Designing a minibinder against a Streptomyces Scr1 family regulator

A tyrosine stands on an exposed β-strand of the target, an Scr1 family antitoxin-like transcriptional regulator from an unclassified Streptomyces. It offers a partner both backbone hydrogen bonds and an aromatic ring to lean on. Everything said here about structures and binding comes from computed predictions, with nothing measured.

Target sequence: MTTASPSSSAQGAREALAVRLQHLRKDAGLTGKELSARCGWHPAKTTRIQKGAVLPSDAAIRTWCTACGADDQADDLIATARAVDSMYLEWRRLHQGGMRQAQQDWYALHERTRVCRVYVSSLPPGFLQTPAFATALMEQITAFQGTPDDVAEAVAARVARSRFLYEGGHRFVVLVEESVLRYRTAGSDTMRGQLRRLLAVMPLASVSLAARSTCKPFGRKTRRCRCGQTCGTALSPSR

Starting binder: MSDTLLIVEDFGPPYRAELVFELDEETDRARLVEAMNAGNGPFPPPPHSVDMSFDELGKLLESSPALRDAMKEWMELEKER

Predicted structure:
Amino acid sequence: MTTASPSSSAQGAREALAVRLQHLRKDAGLTGKELSARCGWHPAKTTRIQKGAVLPSDAAIRTWCTACGADDQADDLIATARAVDSMYLEWRRLHQGGMRQAQQDWYALHERTRVCRVYVSSLPPGFLQTPAFATALMEQITAFQGTPDDVAEAVAARVARSRFLYEGGHRFVVLVEESVLRYRTAGSDTMRGQLRRLLAVMPLASVSLAARSTCKPFGRKTRRCRCGQTCGTALSPSR
Amino acid sequence: MSDTLLIVEDFGPPYRAELVFELDEETDRARLVEAMNAGNGPFPPPPHSVDMSFDELGKLLESSPALRDAMKEWMELEKER
């Protein structure tokens, strides 16, 4: 059963930290070799840190910042590195039981949640996805990652979470970016079905759904809400 | 008493970022229950601990302009109900 990319998330965070450290070196006018000499370690360590291959220790970050004349940034970078490390460890802890346990954990969480507030910027929330949409998405993920093809089981688990739209007195307050509605994850028929699903859930007493337009930083305000909610509530902040 | 859940999701590289909190409005505490791809894109980095006050959660989310704006829109949308 495929886990939802725990090493990819942690690796991306390591790479972002590595970019910040590399910028400090370049701003100081140092080559990797010069930085390594100032830090008192082999150039290979500098290379691995800058590639995001290793997460530097607190001491390594301080040594790097001192070498670059940037001691004032050391605490923030250390906090970032600790956050990256915690993200990986906590994700592993939450998913030690595999995909079946993750499904059980999500069910228990939804059962005890009175109000679920959701923001999504690229994909509809899983509990609002149609089986066809979830299938198309999971097939793209599986093909991209080269992981085992267990799409049907993953789709079934995701769709099962939609039961709480109808049972238990739960409330869902959902804000989606308009890009969620326009990004072509799947063919036109599947995307239309997904849109119809969003429209179909809007009358449910359990659901408040709004669409927001994310314009360029200097962008437009008002957008038509494809879910039928008034755009004013979802689109007032245009930035 | 409240069993509120905040789900934050973005489809960024490589796939998506999620920070999921379980909220307890009676104690003003939040507990991080999932963090993926945090720190890449508009989401704040994950917190140092899995348990935090609502004030700490607010500061974490406000470090991202997109999430800060989304929080305000959630609050307005919820009031309409």
């Amino acid at each position: 059963m495929t886990t939802a990319s725990p090493s990819s998330s942690a690796q991306g965070a390591r790479e972002a930290l590595a970019v910040r450290l590399q910028h400090l070196r370049k701003d100081a006018g140092l080559t990797g070799k010069e930085l390594s000499a100032r830090c008192g370690w082999h150039p290979a360590k500098t290379t691995r840190i800058q590639k995001g291959a290793v997460l530097p220790s607190d001491a390594a970050i301080r040594t790097w910042c001192t070498a670059c004349g940037a001691d004032d940034q050391a605490d923030d970078l250390i906090a970032t590195a600790r956050a990256v490390d915690s993200m990986y460890l906590e994700w592993r802890r939450l998913h030690q039981g595999g995909m079946r346990q993750a499904q059980q954990d999500w069910y228990a969480l939804h059962e005890r949640t009175r109000v679920c507030r959701v923001y999504v910027s690229s994909l509809p929330p899983g509990f609002l996805q149609t089986p066809a949409f979830a299938t198309a998405l999971m097939e793209q993920i599986t093909a991209f990652q080269g992981t085992p093809d267990d799409v049907a089981e993953a789709v079934a688990a995701r769709v099962a979470r939609s039961r709480f739209l109808y049972e238990g007195g739960h409330r869902f307050v959902v804000l989606v970016e308009e890009s969620v509605l326009r990004y072509r994850t799947a063919g036109s028929d599947t995307m239309r079905g997904q849109l119809r699903r969003l429209l179909a859930v809007m009358p449910l007493a359990s659901v408040s759904l709004a669409a927001r337009s994310t314009c360029k930083p200097f962008g437009r305000k008002t957008r038509r809400c494809r879910c039928g909610q008034t755009c004013g509530t979802a689109l007032s902040p245009s930035r | 008493m409240s069993d509120t859940l905040l789900i934050v999701e973005d489809f960024g590289p490589p796939y998506r970022a999620e920070l999921v909190f379980e909220l307890d409005e009676e104690t003003d505490r939040a507990r991080l229950v999932e963090a993926m791809n945090a720190g890449n894109g508009p989401f704040p980095p994950p917190p140092h601990s899995v348990d935090m006050s609502f004030d700490e959660l607010g500061k974490l989310l406000e470090s991202s302009p997109a999430l800060r704006d989304a929080m305000k829109e959630w609050m307005e949308l919820e009031k309409e109900r």

The binder has 81 residues, so any higher number belongs to the target. Its first strand pairs with the target strand from Val115 to Ser121, which includes that tyrosine, Tyr119. Its C-terminal helix lies across the target's sheet. Each round edits the template, meaning the best binder so far, and is judged against it.

Round 1 makes p.Met36Ile in the binder's third strand, where the methionine packs against target Trp91. The modelled interface improves, and this becomes the template. Ile36 only grazes Leu89, but the binder shifts and its first strand slips by one residue along the target. Binder Val8 gains a backbone hydrogen bond to Ser121, Glu9 rests on that serine, and Thr4 hydrogen-bonds to Thr113. The benefit probably comes from this new alignment more than from the isoleucine's own contact.

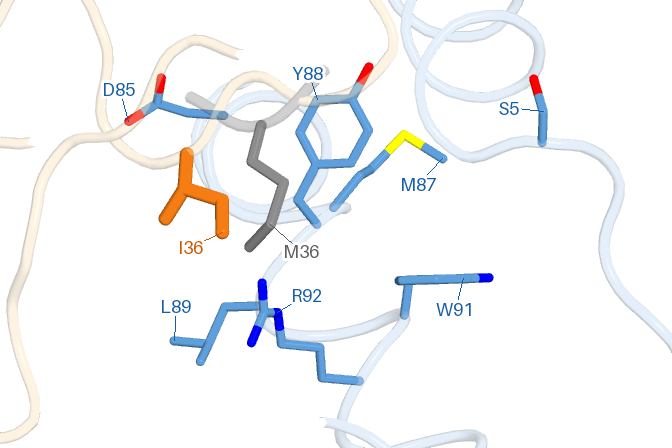
Close-up of p.Met36Ile near target Leu89 and Trp91, with the old side chain gray, the new one orange and target residues blue. In every panel, a dashed line is a polar contact in that particular model; the text goes by what most predictions agree on, which may be fewer bonds.

Round 2 combines p.Ile7Val/p.Arg81Phe. Ile7, in the first strand, brushes target Tyr119, and the terminal Arg81 lies against Arg171 and Ser208. Predicted affinity decreases, so the template stays. The variant cannot be placed reliably. Valine shortens a hydrophobic side chain and phenylalanine removes a flexible polar one, and either could be responsible.

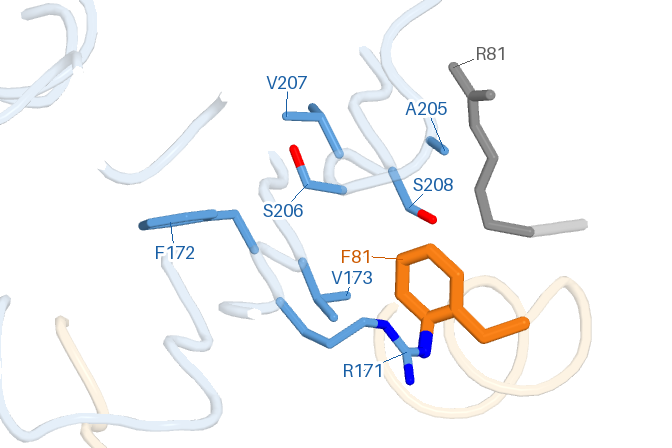
Close-up of p.Arg81Phe with target Arg171, Ala205 and Ser208.

Round 3 brings p.His48Ile/p.Ala70Phe. His48 is a loop residue with no lasting target contact, while Ala70, in the C-terminal helix, sits against Tyr119. The result is a poorer predicted binder and is dropped. Its position on the target is uncertain. A phenyl ring may be too large for the space beside the tyrosine, though the loop edit could also contribute.

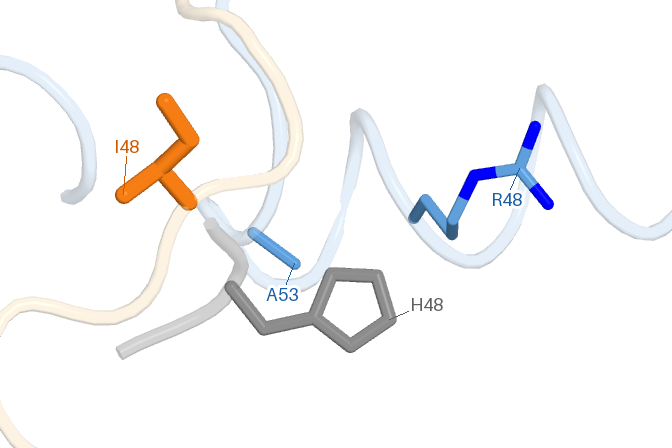
Close-up of p.His48Ile, overlaid on the template's pose, with target Arg48 and Ala53.

Round 4 tests p.Leu77Tyr alone. This helix leucine nestles among target Val173, Ser208, Leu209 and Ala210. The modelled interface deteriorates sharply, and leucine is retained. No dependable pose emerges, but the patch is largely nonpolar, and a rigid ring tipped with a hydroxyl probably fits it badly.

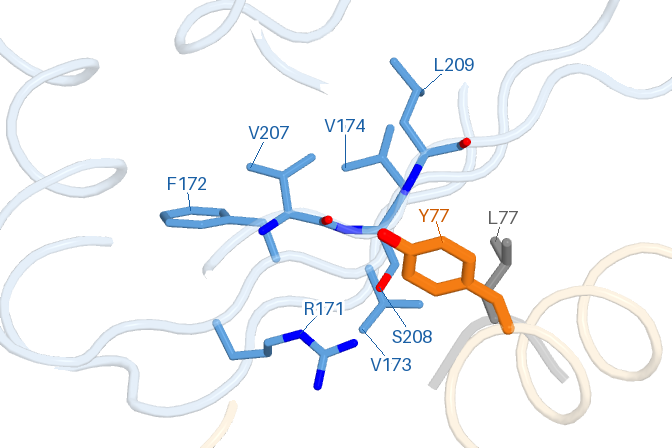
Close-up of p.Leu77Tyr, overlaid on the template's pose, with target Val173, Ser208 and Leu209.

In round 5 the edits are p.Leu5Lys/p.Asp10Ala, both in the first strand. Leu5 leans on target Arg117. Asp10 touches Ser122 and Leu123 and hydrogen-bonds to Ser122 through its backbone. Predicted affinity decreases steeply, leaving the template unchanged. The model finds no convincing arrangement. Lysine beside an arginine may be repelled, but the loss of the aspartate cannot be separated from that effect.

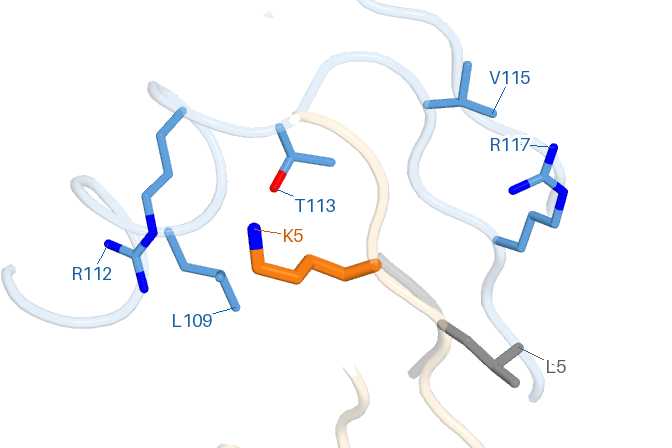
Close-up of p.Leu5Lys, overlaid on the template's pose, with target Val115 and Arg117.

Round 6 alters both ends of the chain with p.Ser2Glu/p.Arg81Met. Ser2 makes backbone hydrogen bonds with target Arg112 and Arg114, and Arg81 again starts against Arg171 and Ser208. This is a much poorer predicted binder and is set aside. It has no trustworthy pose to explain the loss. Both replacements of Arg81 accompany a decline, which suggests a role for the arginine, although neither is tested alone.

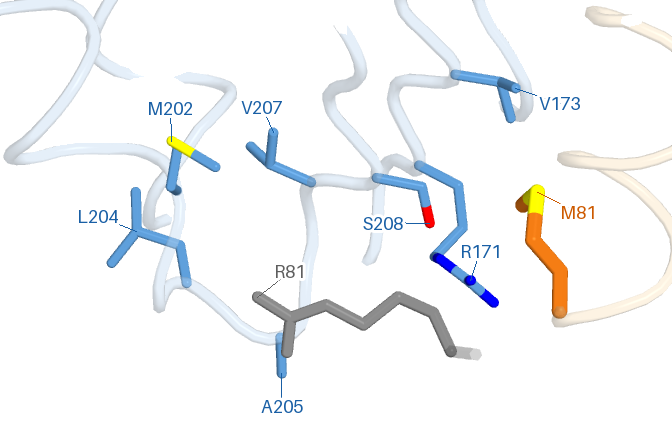
Close-up of p.Arg81Met with target Arg171, Leu204, Ala205 and Ser208.

Round 7 introduces p.Leu23Asp/p.Val33His. Leu23, in the second strand, has only a faint contact with target Arg117, and Val33, in the third, has no consistent one. The modelled interface deteriorates greatly, and neither edit is kept. The complex is too uncertain to read. Since these residues hardly meet the target, the polar replacements may instead disturb the binder's own fold.

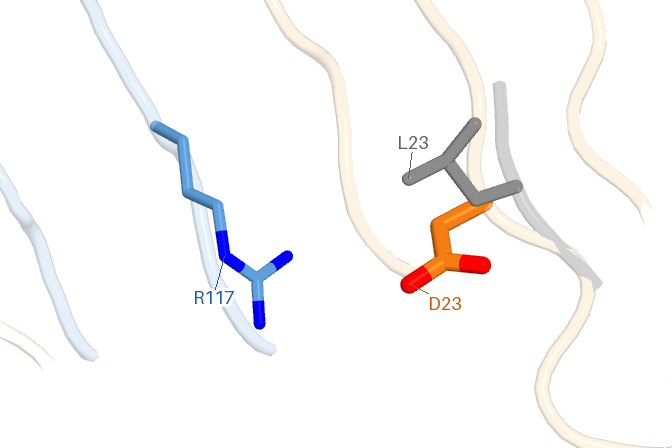
Close-up of p.Leu23Asp, overlaid on the template's pose, with target Arg117.

Round 8 applies p.Val8Leu/p.Glu9Ala/p.Asn37Pro. Val8 pairs through its backbone with target Tyr119 and Ser121 and packs against Val120. Glu9 contacts Ser121, and Asn37, in the third strand, just reaches Asp85. Predicted affinity decreases, and the template holds. The binding mode is unresolved. Leucine favors strands less than valine does, and proline lacks a backbone NH, so either might weaken the binder's sheet.

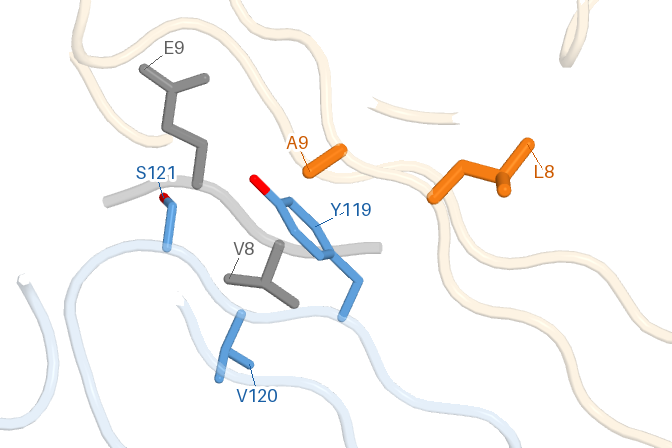
Close-up of p.Val8Leu/p.Glu9Ala, overlaid on the template's pose, with target Tyr119, Val120 and Ser121.

Round 9 makes the single edit p.Ile7Ser, at the residue that lightly touches target Tyr119. A poorer predicted binder results, so isoleucine stays. No firm placement is found. Like valine earlier, serine is smaller than isoleucine, which suggests that hydrophobic bulk here supports the strand despite the slight target contact.

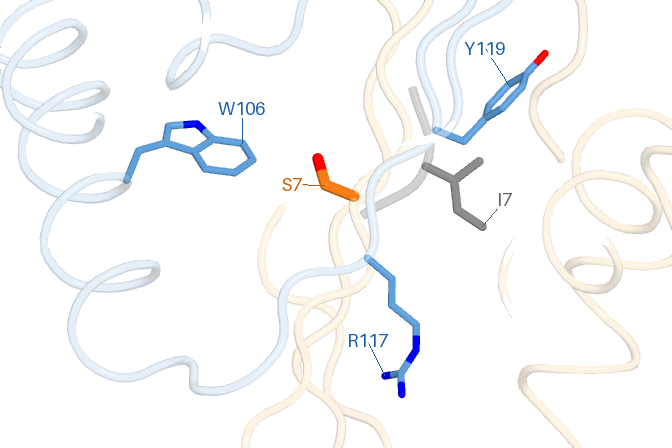
Close-up of p.Ile7Ser with target Arg117 and Tyr119.

Round 10 joins p.Val8Leu/p.Arg16His/p.Glu25Asp. Val8 pairs with the target strand beside Val120, Arg16 in the second strand skims Trp106, and the loop residue Glu25 forms a salt bridge with Arg114. The modelled interface deteriorates markedly, and the variant is discarded. Its contacts cannot be assigned with confidence. Leu8 is shared with round 8 and is therefore a suspect, but it never appears by itself.

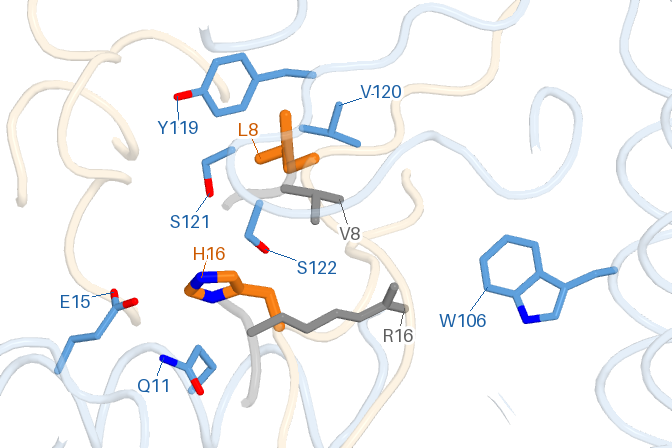
Close-up of p.Val8Leu/p.Arg16His with target Trp106, Tyr119, Val120 and Ser121.

Round 11 pairs p.Leu6Ile/p.Glu34Arg. Leu6 packs against target Trp106 and Val118 while its backbone bonds to Arg117 and Tyr119. Glu34, in the third strand, is at the fringe of Trp106. Predicted affinity increases, and both edits enter the template. Ile6 keeps the leucine's contacts and adds Cys116, and Arg34 lies against Trp106. As the pose shifts, binder Val20 meets Leu109, while the Thr4–Thr113 hydrogen bond and Glu25–Arg114 salt bridge are lost. Isoleucine suits strands and arginine can stack on an aromatic ring, so either edit may help.

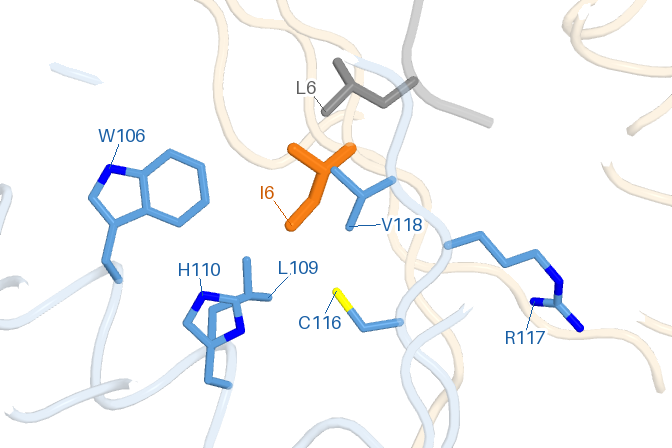
Close-up of p.Leu6Ile with target Trp106, Cys116 and Val118.

Round 12 tries p.Leu5Ile, where the leucine rests on target Arg117. The variant is a better predicted binder and takes over as the template. Ile5 touches the same arginine, so its contacts do not explain the gain. Elsewhere, binder Trp74 gains a hydrogen bond to the Val118 backbone, Glu25 trades Arg117 for Arg114, and Ala70 loosens from Tyr119. A β-branched side chain may simply steady the pairing strand.

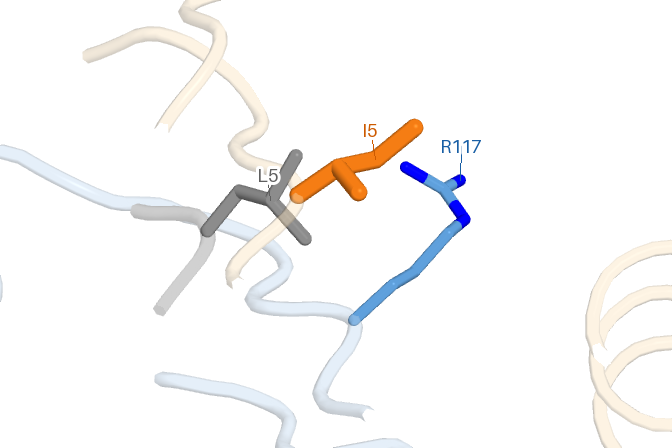
Close-up of p.Leu5Ile with target Arg117.

Round 13 makes p.Glu25Ile/p.Leu32Met/p.Ala70Val. Glu25 has its salt bridge to target Arg114, Leu32 in the third strand scarcely reaches Met87, and Ala70 is in marginal contact with Tyr119 and Leu175. The modelled interface improves, and all three edits are carried forward. Met32 now packs against Met87 and Val70 against Tyr119, while Ile25 only grazes Arg114. Binder Ile7 also settles onto Tyr119, and Ile6 reaches Leu109, though Ile5 leaves Arg117. Target Arg212 loses a salt bridge with binder Asp69 but bonds to the backbone of Arg68. Closer nonpolar packing plausibly outweighs the lost salt bridges, with no single edit proven responsible.

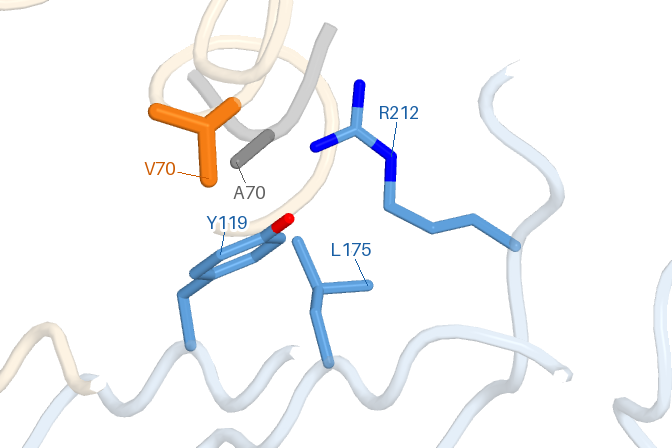
Close-up of p.Ala70Val with target Tyr119, Leu175 and Arg212.

Round 14 carries p.Asp3Glu/p.Asp10Glu/p.Leu77Phe. Asp3, in the first strand, touches target Val115 and forms salt bridges with Arg114 and Arg117. Asp10 touches Leu123 and bonds through its backbone to Ser121 and Ser122. Leu77 occupies the patch between Val173 and Ala210. Predicted affinity decreases by a wide margin, so the template stands. In a shifted pose, Glu3 loses Arg114, Glu10 loses Ser121, and Phe77 loses Ser208 and Leu209. The binder's N-terminus also lets go of Arg112 and Thr113. The edits cannot be separated, but the result echoes round 4 in suggesting that rings fit poorly at position 77.

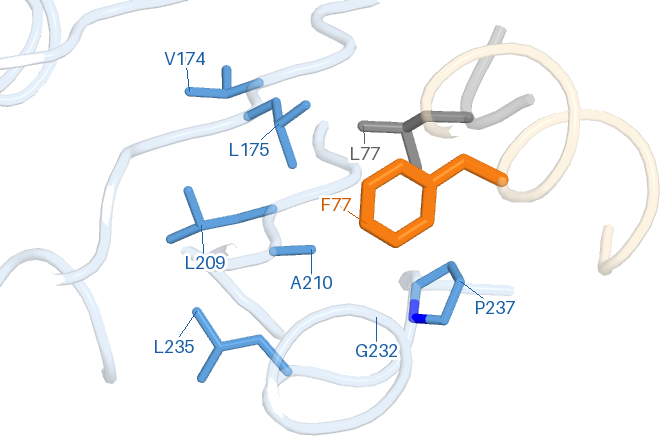
Close-up of p.Leu77Phe with target Leu175, Leu209 and Ala210.

Round 15 combines p.Ile6Met/p.Trp74Phe/p.Leu77Met. Ile6 packs against target Trp106, Leu109 and Cys116, and Leu77 fills its usual patch. Trp74, in the helix, covers Arg117, Val118, Tyr119, Val173 and Leu175, with hydrogen bonds to the backbones of both valines. Predicted affinity is essentially unchanged, and the template is kept. The pose moves, and Met6 preserves the strand pairing while exchanging Leu109 for His110 and Val118. Phe74 loses Val173 and the hydrogen bonds, whereas Met77 keeps all the leucine's partners. Flexible methionine seems to fit where rings do not, though gains and losses may be cancelling.

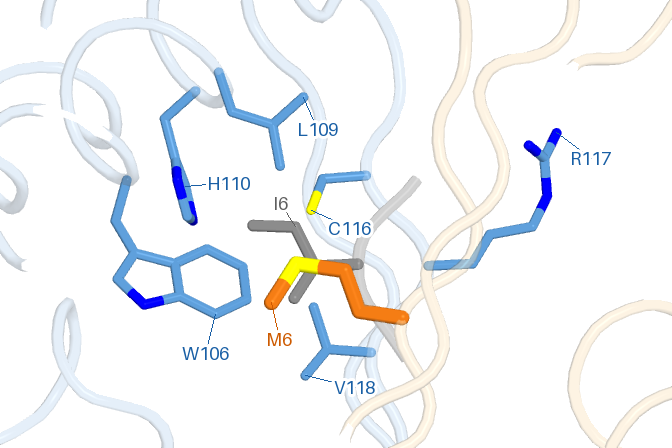
Close-up of p.Ile6Met with target Trp106, His110, Cys116 and Val118.

The best design is the template from round 13, a far better predicted binder than the start, with a confidently modelled interface. It carries p.Leu5Ile/p.Leu6Ile/p.Glu25Ile/p.Leu32Met/p.Glu34Arg/p.Met36Ile/p.Ala70Val.

Final binder: MSDTIIIVEDFGPPYRAELVFELDIETDRARMVRAINAGNGPFPPPPHSVDMSFDELGKLLESSPALRDVMKEWMELEKER

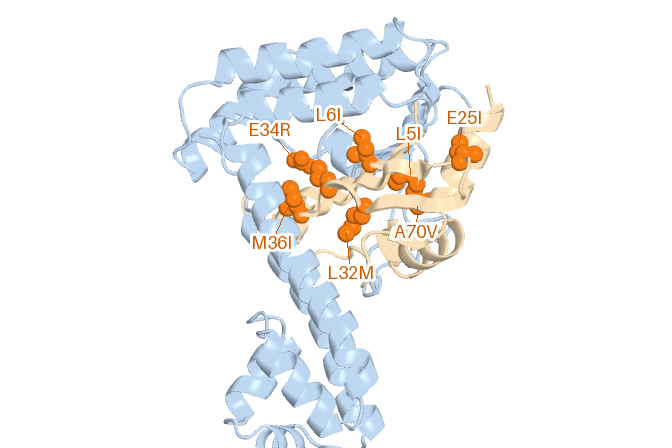
The whole final complex, with the target pale blue, the binder pale orange and side chains that differ from the start as orange spheres.

Against this target, the predictions favor a binder strand whose positions 4, 6 and 8 pair with the backbone from Val115 to Ser121. β-branched side chains suit it, with isoleucine at 5, 6 and 7 and valine at 8. Around target Trp106 and Leu109, the favored design places Ile6, Val20 and Arg34, with Met32 nearby on Met87. Its acidic Asp3, Glu22, Glu73 and Glu78 meet the target's arginines, although the salt bridge from position 25 appears dispensable.

On the helix, the predictions favor a modest hydrophobe at 70 against Tyr119, an aromatic at 74 across the sheet, and leucine or perhaps methionine at 77, followed by the terminal Arg81. The clearest things to avoid are tyrosine at 77 and serine at 7, each tested alone. Combined edits also argue, less firmly, against phenylalanine at 70 or 77, lysine at 5, leucine at 8, polar residues at 23 and 33, and replacing Asp10 or Arg81.